# Substitutions in a nanobody against a PUB domain-containing protein

The target was a PUB domain-containing protein from Fomitopsidaceae.

Target sequence: MSQIPPQPDHSEIAAAIERRVQAEREKAQADAALKAQREFEQLRDKRQEFRRLIDPGILRPNARELAIEALITLKTLAENILAHPGEDKYKRFKPTNTKIKKVLVDPKGTLEYAVAMGFRPEVVDFQPYYIFSDRLKGDLEIGLAIIHETLERELAKQERAERIRREAKEAELEAKEKVSLPLPTAATH

Starting nanobody, numbered sequentially: EVQLVESGGGLVQPGGSLRLSCAASGFTFSDYAMAWFRQAPGKEREFVAESGEGGQVKYGASVVGRFTMSRDDSKNTVYLQMNSLRAEDTAVYYCAARNVFYDSDDYDYWGQGTLVTVSS

This is the structural model for those sequences.
């Protein structure tokens, strides 16, 4: 006596399909979450790289005025590239240019920051250049953002220091005015 | 918004003098070389003079000795003093600005121009 195995009915097939669809959906969500975590970690690491290039690399080893001028120049280079994406003239500079040499080559750490933002050294007609690679636009944007936060922080520190100096000087002047006032008529007593 | 506004053009007799001004706004003036160009009817635009941020001035051969360019960073303004004017100096005169950071002869900004006519 032979038995024929039961065939799955339509509701069993439909349930199996739903489980497969749900498993594929859950895998896609897990893959997206892993990708997002990797992207967050890469962005965090890149930001920290740029912060190390600014604070100990540029701000500490240079005179403050020169470091700020260099950061403003790096900011200008990056902003012009982003504002003029089809214009090659903004994507290159000569390290021998007098202004560039003074603010980006001679100071410590400044040329390294440009390289981190996507500039690469090249030799054209026996002349040195730094040329921005469009593939590195993401690095340029991150490096620019860190320059912005650094300049805002440094301006705020300068304004606080100036306010404290002004308030201390006003208090000193008020104290000198009180000491200089004539004594009440105690000598007539 | 960047603006370059020329002024001081007009009609002048041969041998006379005229002073052009160009007022600049919308950019950090000390980062730019400022220049004068001119274009006579039917001719290509001609370089007249350029003043860099350090005060050095280069002149075109046709105007050297007769024109003097100066720059006032406190007013964001450049001037062109034109002496011993001749009929061939008749042109529209343009102010231009070039960022000194870049290795390019291209000027980033141009004014609309001011007409100088040298005629008896």
């Amino acid at each position: 006596m032979s038995q024929i195995p039961p065939q799955p009915d339509h509701s069993e097939i439909a349930a199996a399909i739903e489980r497969r669809v749900q498993a594929e959906r859950e895998k896609a969500q897990a893959d997206a979450a892993l990708k997002a975590q990797r992207e967050f970690e890469q962005l965090r690491d890149k930001r920290q790289e740029f912060r190390r290039l600014i604070d100990p690399g540029i701000l500490r080893p240079n005179a403050r005025e020169l470091a700020i001028e260099a950061l403003i120049t790096l900011k200008t280079l990056a902003e012009n590239i982003l504002a003029h994406p089809g214009e090659d003239k903004y994507k290159r500079f000569k390290p021998t240019n007098t202004k560039i040499k003074k603010v980006l080559v001679d100071p410590k750490g400044t040329l390294e920051y440009a390289v981190a933002m996507g500039f690469r050294p090249e030799v054209v007609d026996f002349q040195p250049y730094y040329i921005f690679s469009d593939r590195l636009k993401g690095d340029l944007e991150i490096g620019l953002a860190i320059i912005h936060e650094t300049l805002e922080r440094e301006l705020a520190k300068q304004e606080r220091a100036e306010r404290i100096r002004r308030e201390a000087k006003e208090a000193e002047l008020e104290a000198k005015e009180k000491v200089s006032l004539p004594l009440p008529t105690a000598a007539t007593h | 918004e960047v603006q370059l506004v020329e002024s001081g053009g007009g009609l002048v007799q041969p041998g006379g003098s005229l002073r052009l001004s160009c007022a600049a706004s919308g950019f950090t003036f000390s980062d730019y070389a400022m220049a004068w160009f001119r274009q006579a009817p039917g001719k290509e635009r001609e370089f007249v003079a350029e003043s860099g941020e350090g005060g050095q001035v280069k002149y075109g051969a046709s105007v050297v000795g007769r024109f003097t360019m100066s720059r006032d960073d406190s007013k964001n303004t450049v001037y062109l003093q034109m002496n011993s004017l001749r009929a061939e100096d008749t042109a529209v005169y343009y102010c231009a600005a070039r960022n000194v950071f870049y290795d390019s002869d291209d000027y980033d900004y141009w004014g609309q121009g001011t007409l100088v006519t040298v005629s008896s």

Every structure and outcome described here was computed, and none was measured.

## Step 1: Tyr102Ile

Binder Tyr102, in CDR3, lay against target Leu77 and Tyr90 and hydrogen-bonded to Asn80. The Tyr102Ile variant was predicted to bind less well than the starting design, which remained the incumbent. It could not be placed reliably on the target. Isoleucine is hydrophobic but lacks both ring and hydroxyl, and either loss may have mattered.

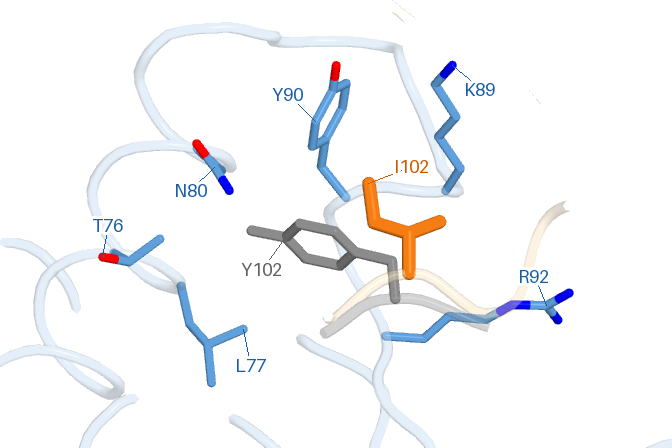
Tyr102Ile beside target Leu77, Asn80 and Tyr90, with the old side chain gray, the new one orange and target residues blue. In every panel, a dashed line is a polar contact in that particular model; some don't hold up in repeat predictions, and the text doesn't count them.

## Step 2: Phe101Glu

Binder Phe101, also in CDR3, rested on target Thr73, Thr76, Leu77, Lys99 and Ile100, all helical residues. The Phe101Glu change seemed to hurt predicted binding and was discarded. No dependable bound model emerged. Despite the nearby lysine, this largely nonpolar patch probably offered too little compensation for stripping water from a carboxylate.

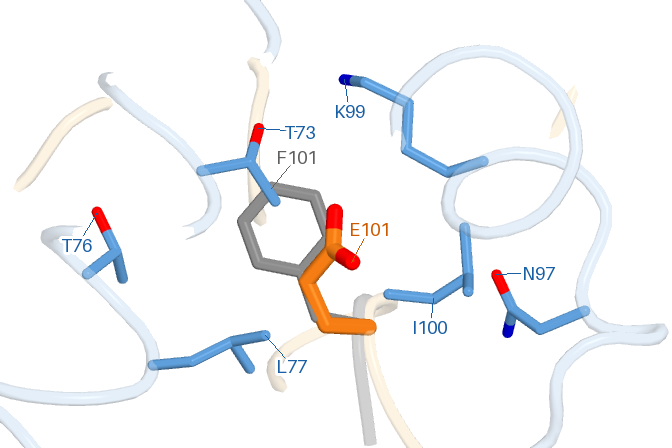
Phe101Glu, laid onto the earlier design's pose, among target Thr73, Thr76, Leu77, Lys99 and Ile100.

## Step 3: Tyr102Phe

This substitution kept the ring that met target Leu77 and Tyr90 but removed the hydroxyl available to Asn80. The computed verdict was an impaired binder, and tyrosine stayed. The variant's placement was uncertain, but since only the hydroxyl differed, its hydrogen bond probably contributed.

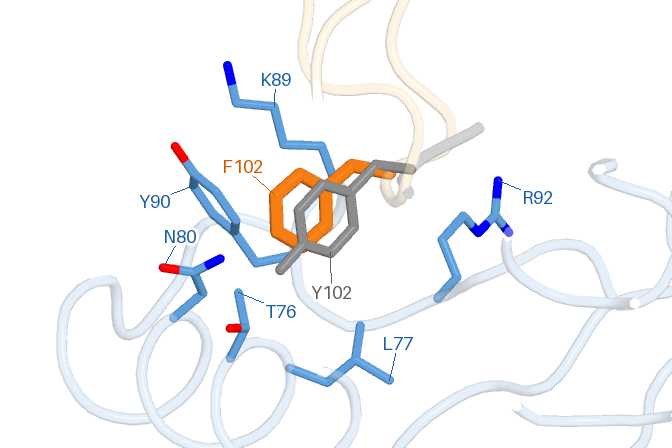
Tyr102Phe near target Leu77, Asn80 and Tyr90.

## Step 4: Asp106Ile

Binder Asp106, in CDR3, made a backbone hydrogen bond with target Lys89. The prediction was that Asp106Ile would compromise binding, so it was dropped. The resulting complex was too uncertain to interpret. A branched, nonpolar side chain may have disturbed the loop, or removed a useful negative charge near the lysine.

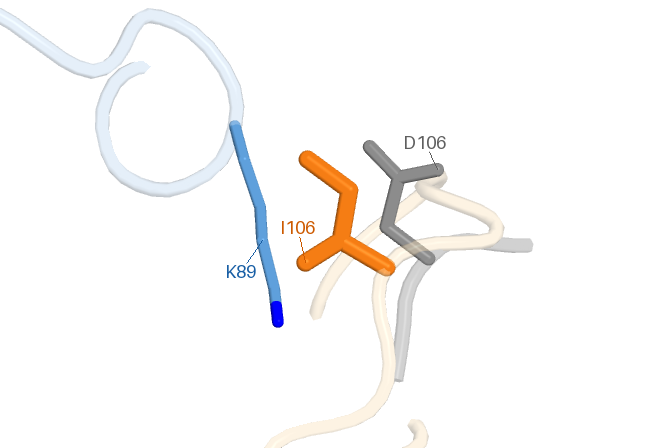
Asp106Ile beside target Lys89.

## Step 5: Thr28Ile

Binder Thr28, in CDR1, had no consistent contact with the target. Thr28Ile was predicted to enhance affinity and became the incumbent. The isoleucine just grazed Ile72 on a target helix. A little added hydrophobic contact may have helped, although so light a touch hardly explained the gain.

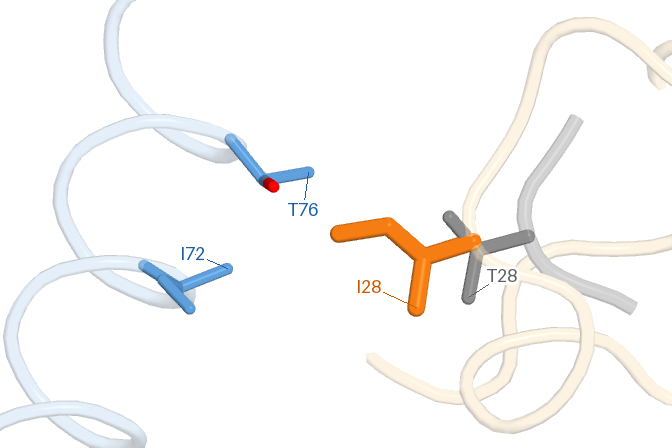
Thr28Ile near target Ile72 and Thr76.

## Step 6: Phe101Thr

In the new incumbent, binder Phe101 leaned on target Thr73, Lys99 and Ile100. The computed effect of Phe101Thr on affinity was strongly detrimental, and it was rejected. Modelling gave no trustworthy binding arrangement. Threonine was probably too short and too polar to cover the patch.

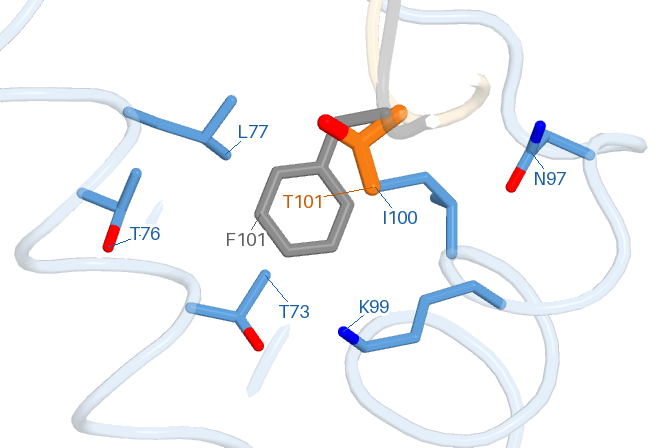
Phe101Thr among target Thr73, Thr76, Leu77, Lys99 and Ile100.

## Step 7: Glu53Gln

Binder Glu53, in CDR2, made no persistent target contact. The Glu53Gln variant was predicted to be a worse binder than the incumbent and was set aside. Glutamine only brushed target Thr98 and Lys99. Because it preserves the size of glutamate without the charge, the loss suggested a longer-range attraction between Glu53 and the lysine.

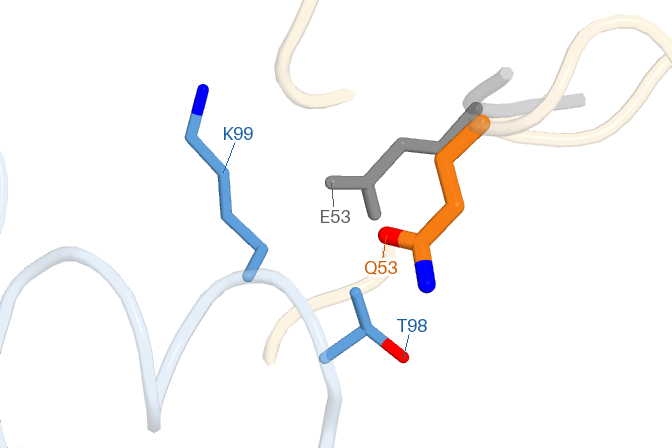
Glu53Gln near target Thr98 and Lys99.

## Step 8: Glu53Asn

Here the same glutamate, which lacked a stable partner on the target, gave way to a shorter amide. The change appeared to weaken modelled binding, so Glu53 was retained. The variant's position on the target was unresolved. Both amides removed the negative charge, making that the simplest shared explanation.

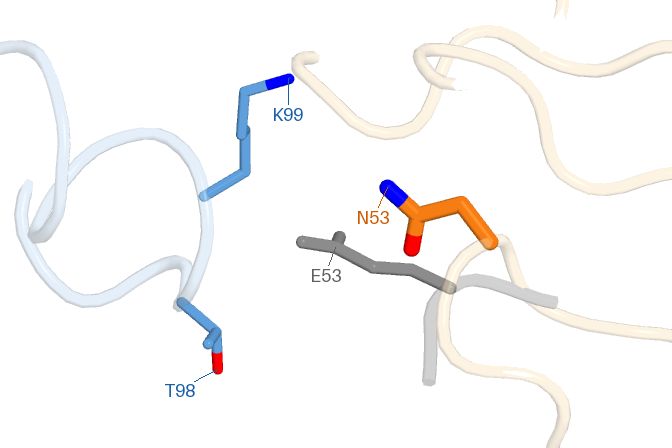
Glu53Asn near target Thr98 and Lys99.

## Step 9: Tyr102Asp

Aspartate replaced the binder tyrosine that packed against target Leu77 and Tyr90 and bonded to Asn80. The computed verdict was a severely impaired binder, leaving the incumbent unchanged. No convincing complex was obtained. Aspartate gave up the ring and brought charge toward a hydrophobic surface, which plausibly made it costlier than isoleucine or phenylalanine.

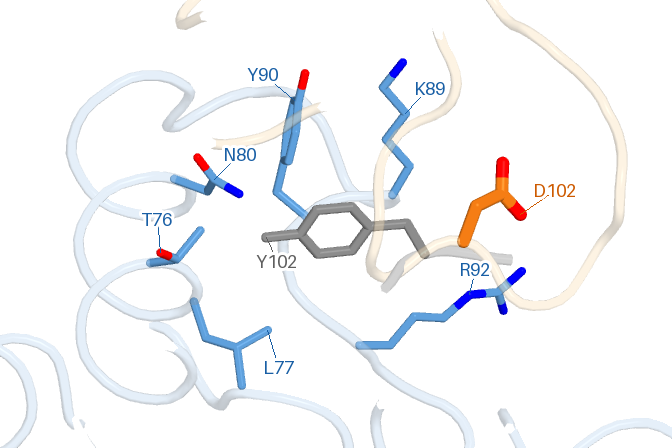
Tyr102Asp near target Leu77, Asn80 and Tyr90.

## Step 10: Ser30Asn

Binder Ser30, in CDR1, made only glancing contact with target Lys99. Ser30Asn was expected to leave binding about the same and was not adopted. Asparagine touched the lysine just as lightly, suggesting that one small polar side chain served as well as another at this edge of the interface.

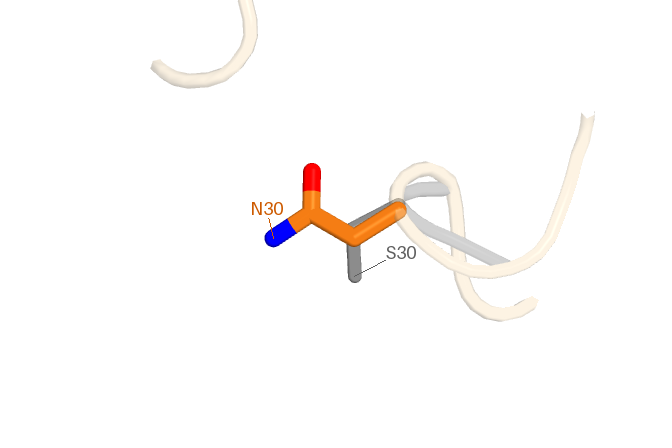
Ser30Asn, with no target residue close enough to be drawn.

## Step 11: Asp31Gln

Binder Asp31, in CDR1, formed a salt bridge with target Lys99. Asp31Gln was predicted to raise affinity greatly and joined Thr28Ile in the incumbent. Glutamine instead hydrogen-bonded to target Thr76 and packed against it. Its extra length probably let it settle onto the helix. An exposed salt bridge often contributes little because water competes for both charges, so this one may have been cheap to give up.

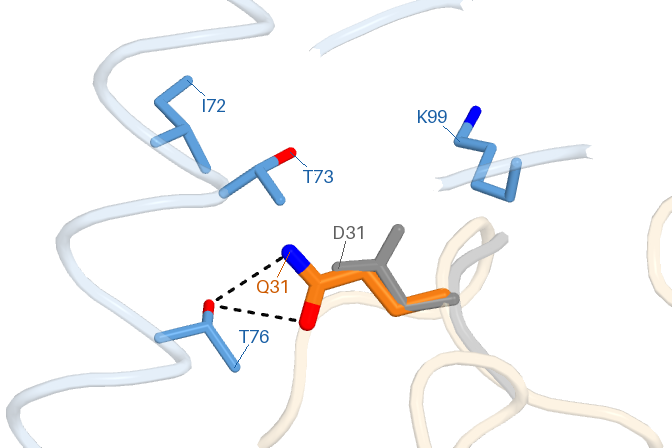
Asp31Gln among target Ile72, Thr73, Thr76 and Lys99.

## Step 12: Phe101Leu

Binder Phe101 now covered target Thr73, Thr76, Leu77, Lys99 and Ile100. The predicted effect of Phe101Leu on affinity was beneficial, and it was carried forward. Leucine kept the same partners, while binder Ser30 gained a backbone hydrogen bond with Lys99. The patch apparently needed nonpolar bulk but not a ring, and the smaller leucine may have let the nanobody sit more closely.

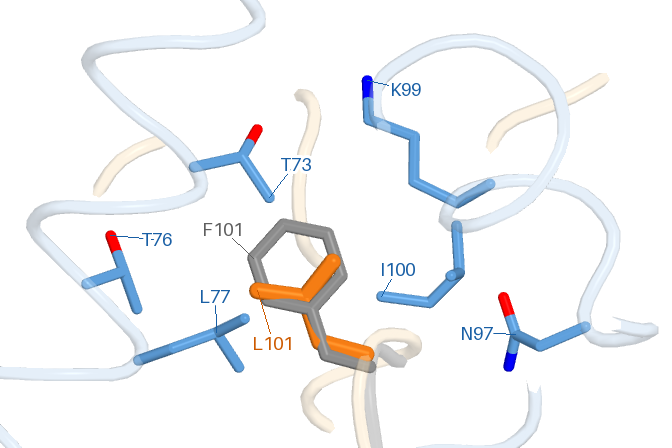
Phe101Leu among target Thr73, Thr76, Leu77, Lys99 and Ile100.

## Step 13: Leu101Tyr

Tyrosine replaced the new leucine, which nestled among target Thr73, Thr76, Leu77, Lys99 and Ile100. The variant was predicted to bind far less well than the incumbent, and leucine stayed. Tyrosine hydrogen-bonded to Thr73 and still packed against it, Lys99 and Ile100, but lost Thr76 and Leu77. The bond between binder Ser30 and Lys99 also disappeared. The larger, polar-tipped ring probably spoiled the fit by more than its hydrogen bond could repay.

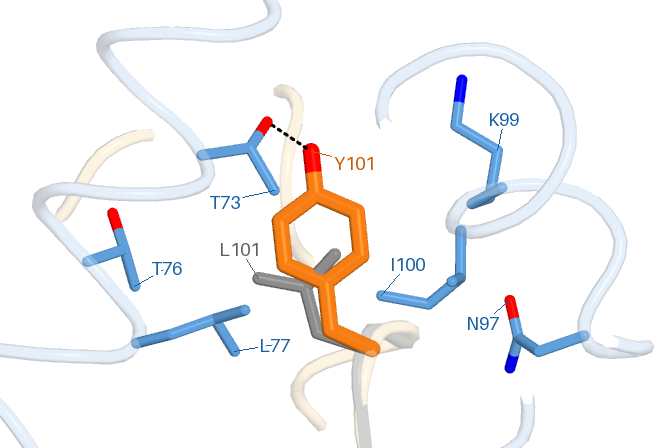
Leu101Tyr among target Thr73, Thr76, Leu77, Lys99 and Ile100.

## Step 14: Tyr102Val

In the incumbent, binder Tyr102 lay against target Leu77, Asn80, Lys89 and Tyr90, still hydrogen-bonded to Asn80. Tyr102Val seemed to hurt computed binding and was not kept. Valine retained Lys89 and Tyr90 but no longer reached Leu77 or Asn80, and binder Ser104 lost its packing against Lys89. Like the earlier replacements, it suggested that the site needed tyrosine's reach and hydroxyl together.

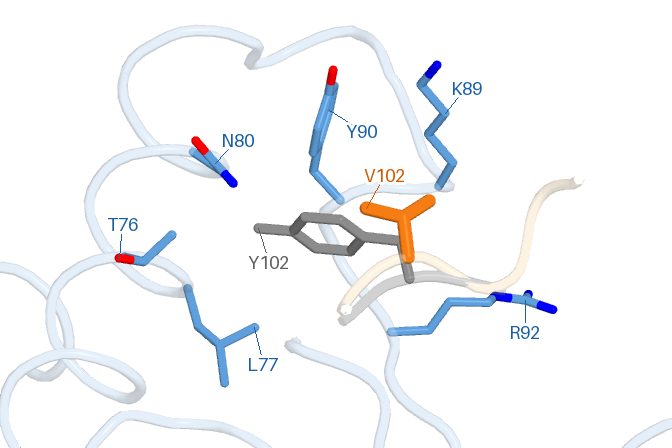
Tyr102Val near target Leu77, Asn80, Lys89 and Tyr90.

## Step 15: Ser30Gln

Binder Ser30 held its backbone hydrogen bond with target Lys99. The computed verdict on Ser30Gln was a roughly equivalent binder, so the incumbent stood. Glutamine merely skimmed the lysine, without the bond. That bond was therefore probably worth little, and unlikely to account alone for the outcomes at position 101.

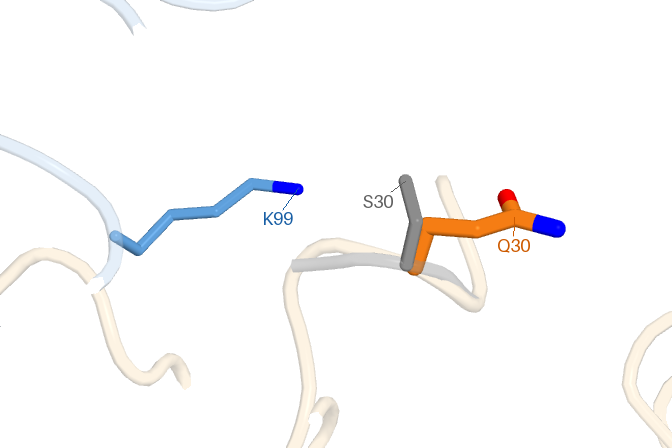
Ser30Gln beside target Lys99.

## Step 16: Ser104Tyr

Binder Ser104, in CDR3, rested against target Lys89. Ser104Tyr was predicted to leave binding essentially unchanged, and serine was retained. Tyrosine packed against both Lys89 and Tyr90, but binder Asp108 lost its salt bridge with Lys89. The gain and the loss may have cancelled.

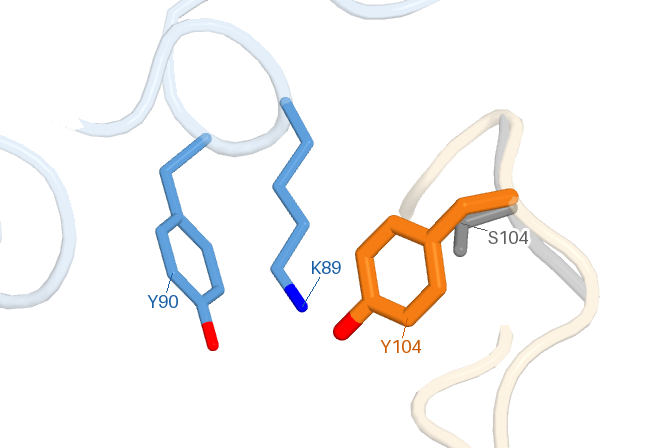
Ser104Tyr beside target Lys89 and Tyr90.

## The final design and the target's preferences

The best design was Thr28Ile/Asp31Gln/Phe101Leu, predicted to bind far better than the starting nanobody through a confidently modelled interface.

Final sequence: EVQLVESGGGLVQPGGSLRLSCAASGFIFSQYAMAWFRQAPGKEREFVAESGEGGQVKYGASVVGRFTMSRDDSKNTVYLQMNSLRAEDTAVYYCAARNVLYDSDDYDYWGQGTLVTVSS

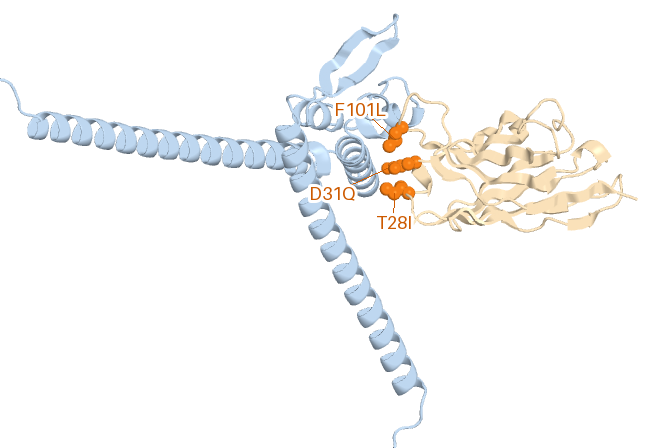
The whole final complex, with the target pale blue, the binder pale orange and the side chains that differ from the start as orange spheres.

The predictions favored an interface centered on CDR3. At binder position 101, the patch around target Leu77 and Ile100 suited a medium-sized hydrophobic side chain, with leucine ahead of phenylalanine. At 102, tyrosine outperformed every replacement tried, packing against Leu77 and Tyr90 while bonding to Asn80. In CDR1, they favored neutral glutamine at 31, facing target Thr76, and isoleucine at 28, although the latter had no steady contact in the final model.

Acidic binder residues complemented the target's lysines. Glu53 formed a salt bridge with Lys99 in the final complex, consistent with its advantage over the amides. Asp103 paired with Lys94 and hydrogen-bonded to Tyr129, Asp108 paired with Lys89, and Val100 made a backbone hydrogen bond with Asn97, but these three binder positions were never varied.

Binder positions 30 and 104 tolerated the substitutions tried without predicted benefit. The predictions argued against charged, small polar or bulky polar-tipped side chains at 101, giving up the ring or hydroxyl at 102, neutralizing Glu53, and placing isoleucine at 106.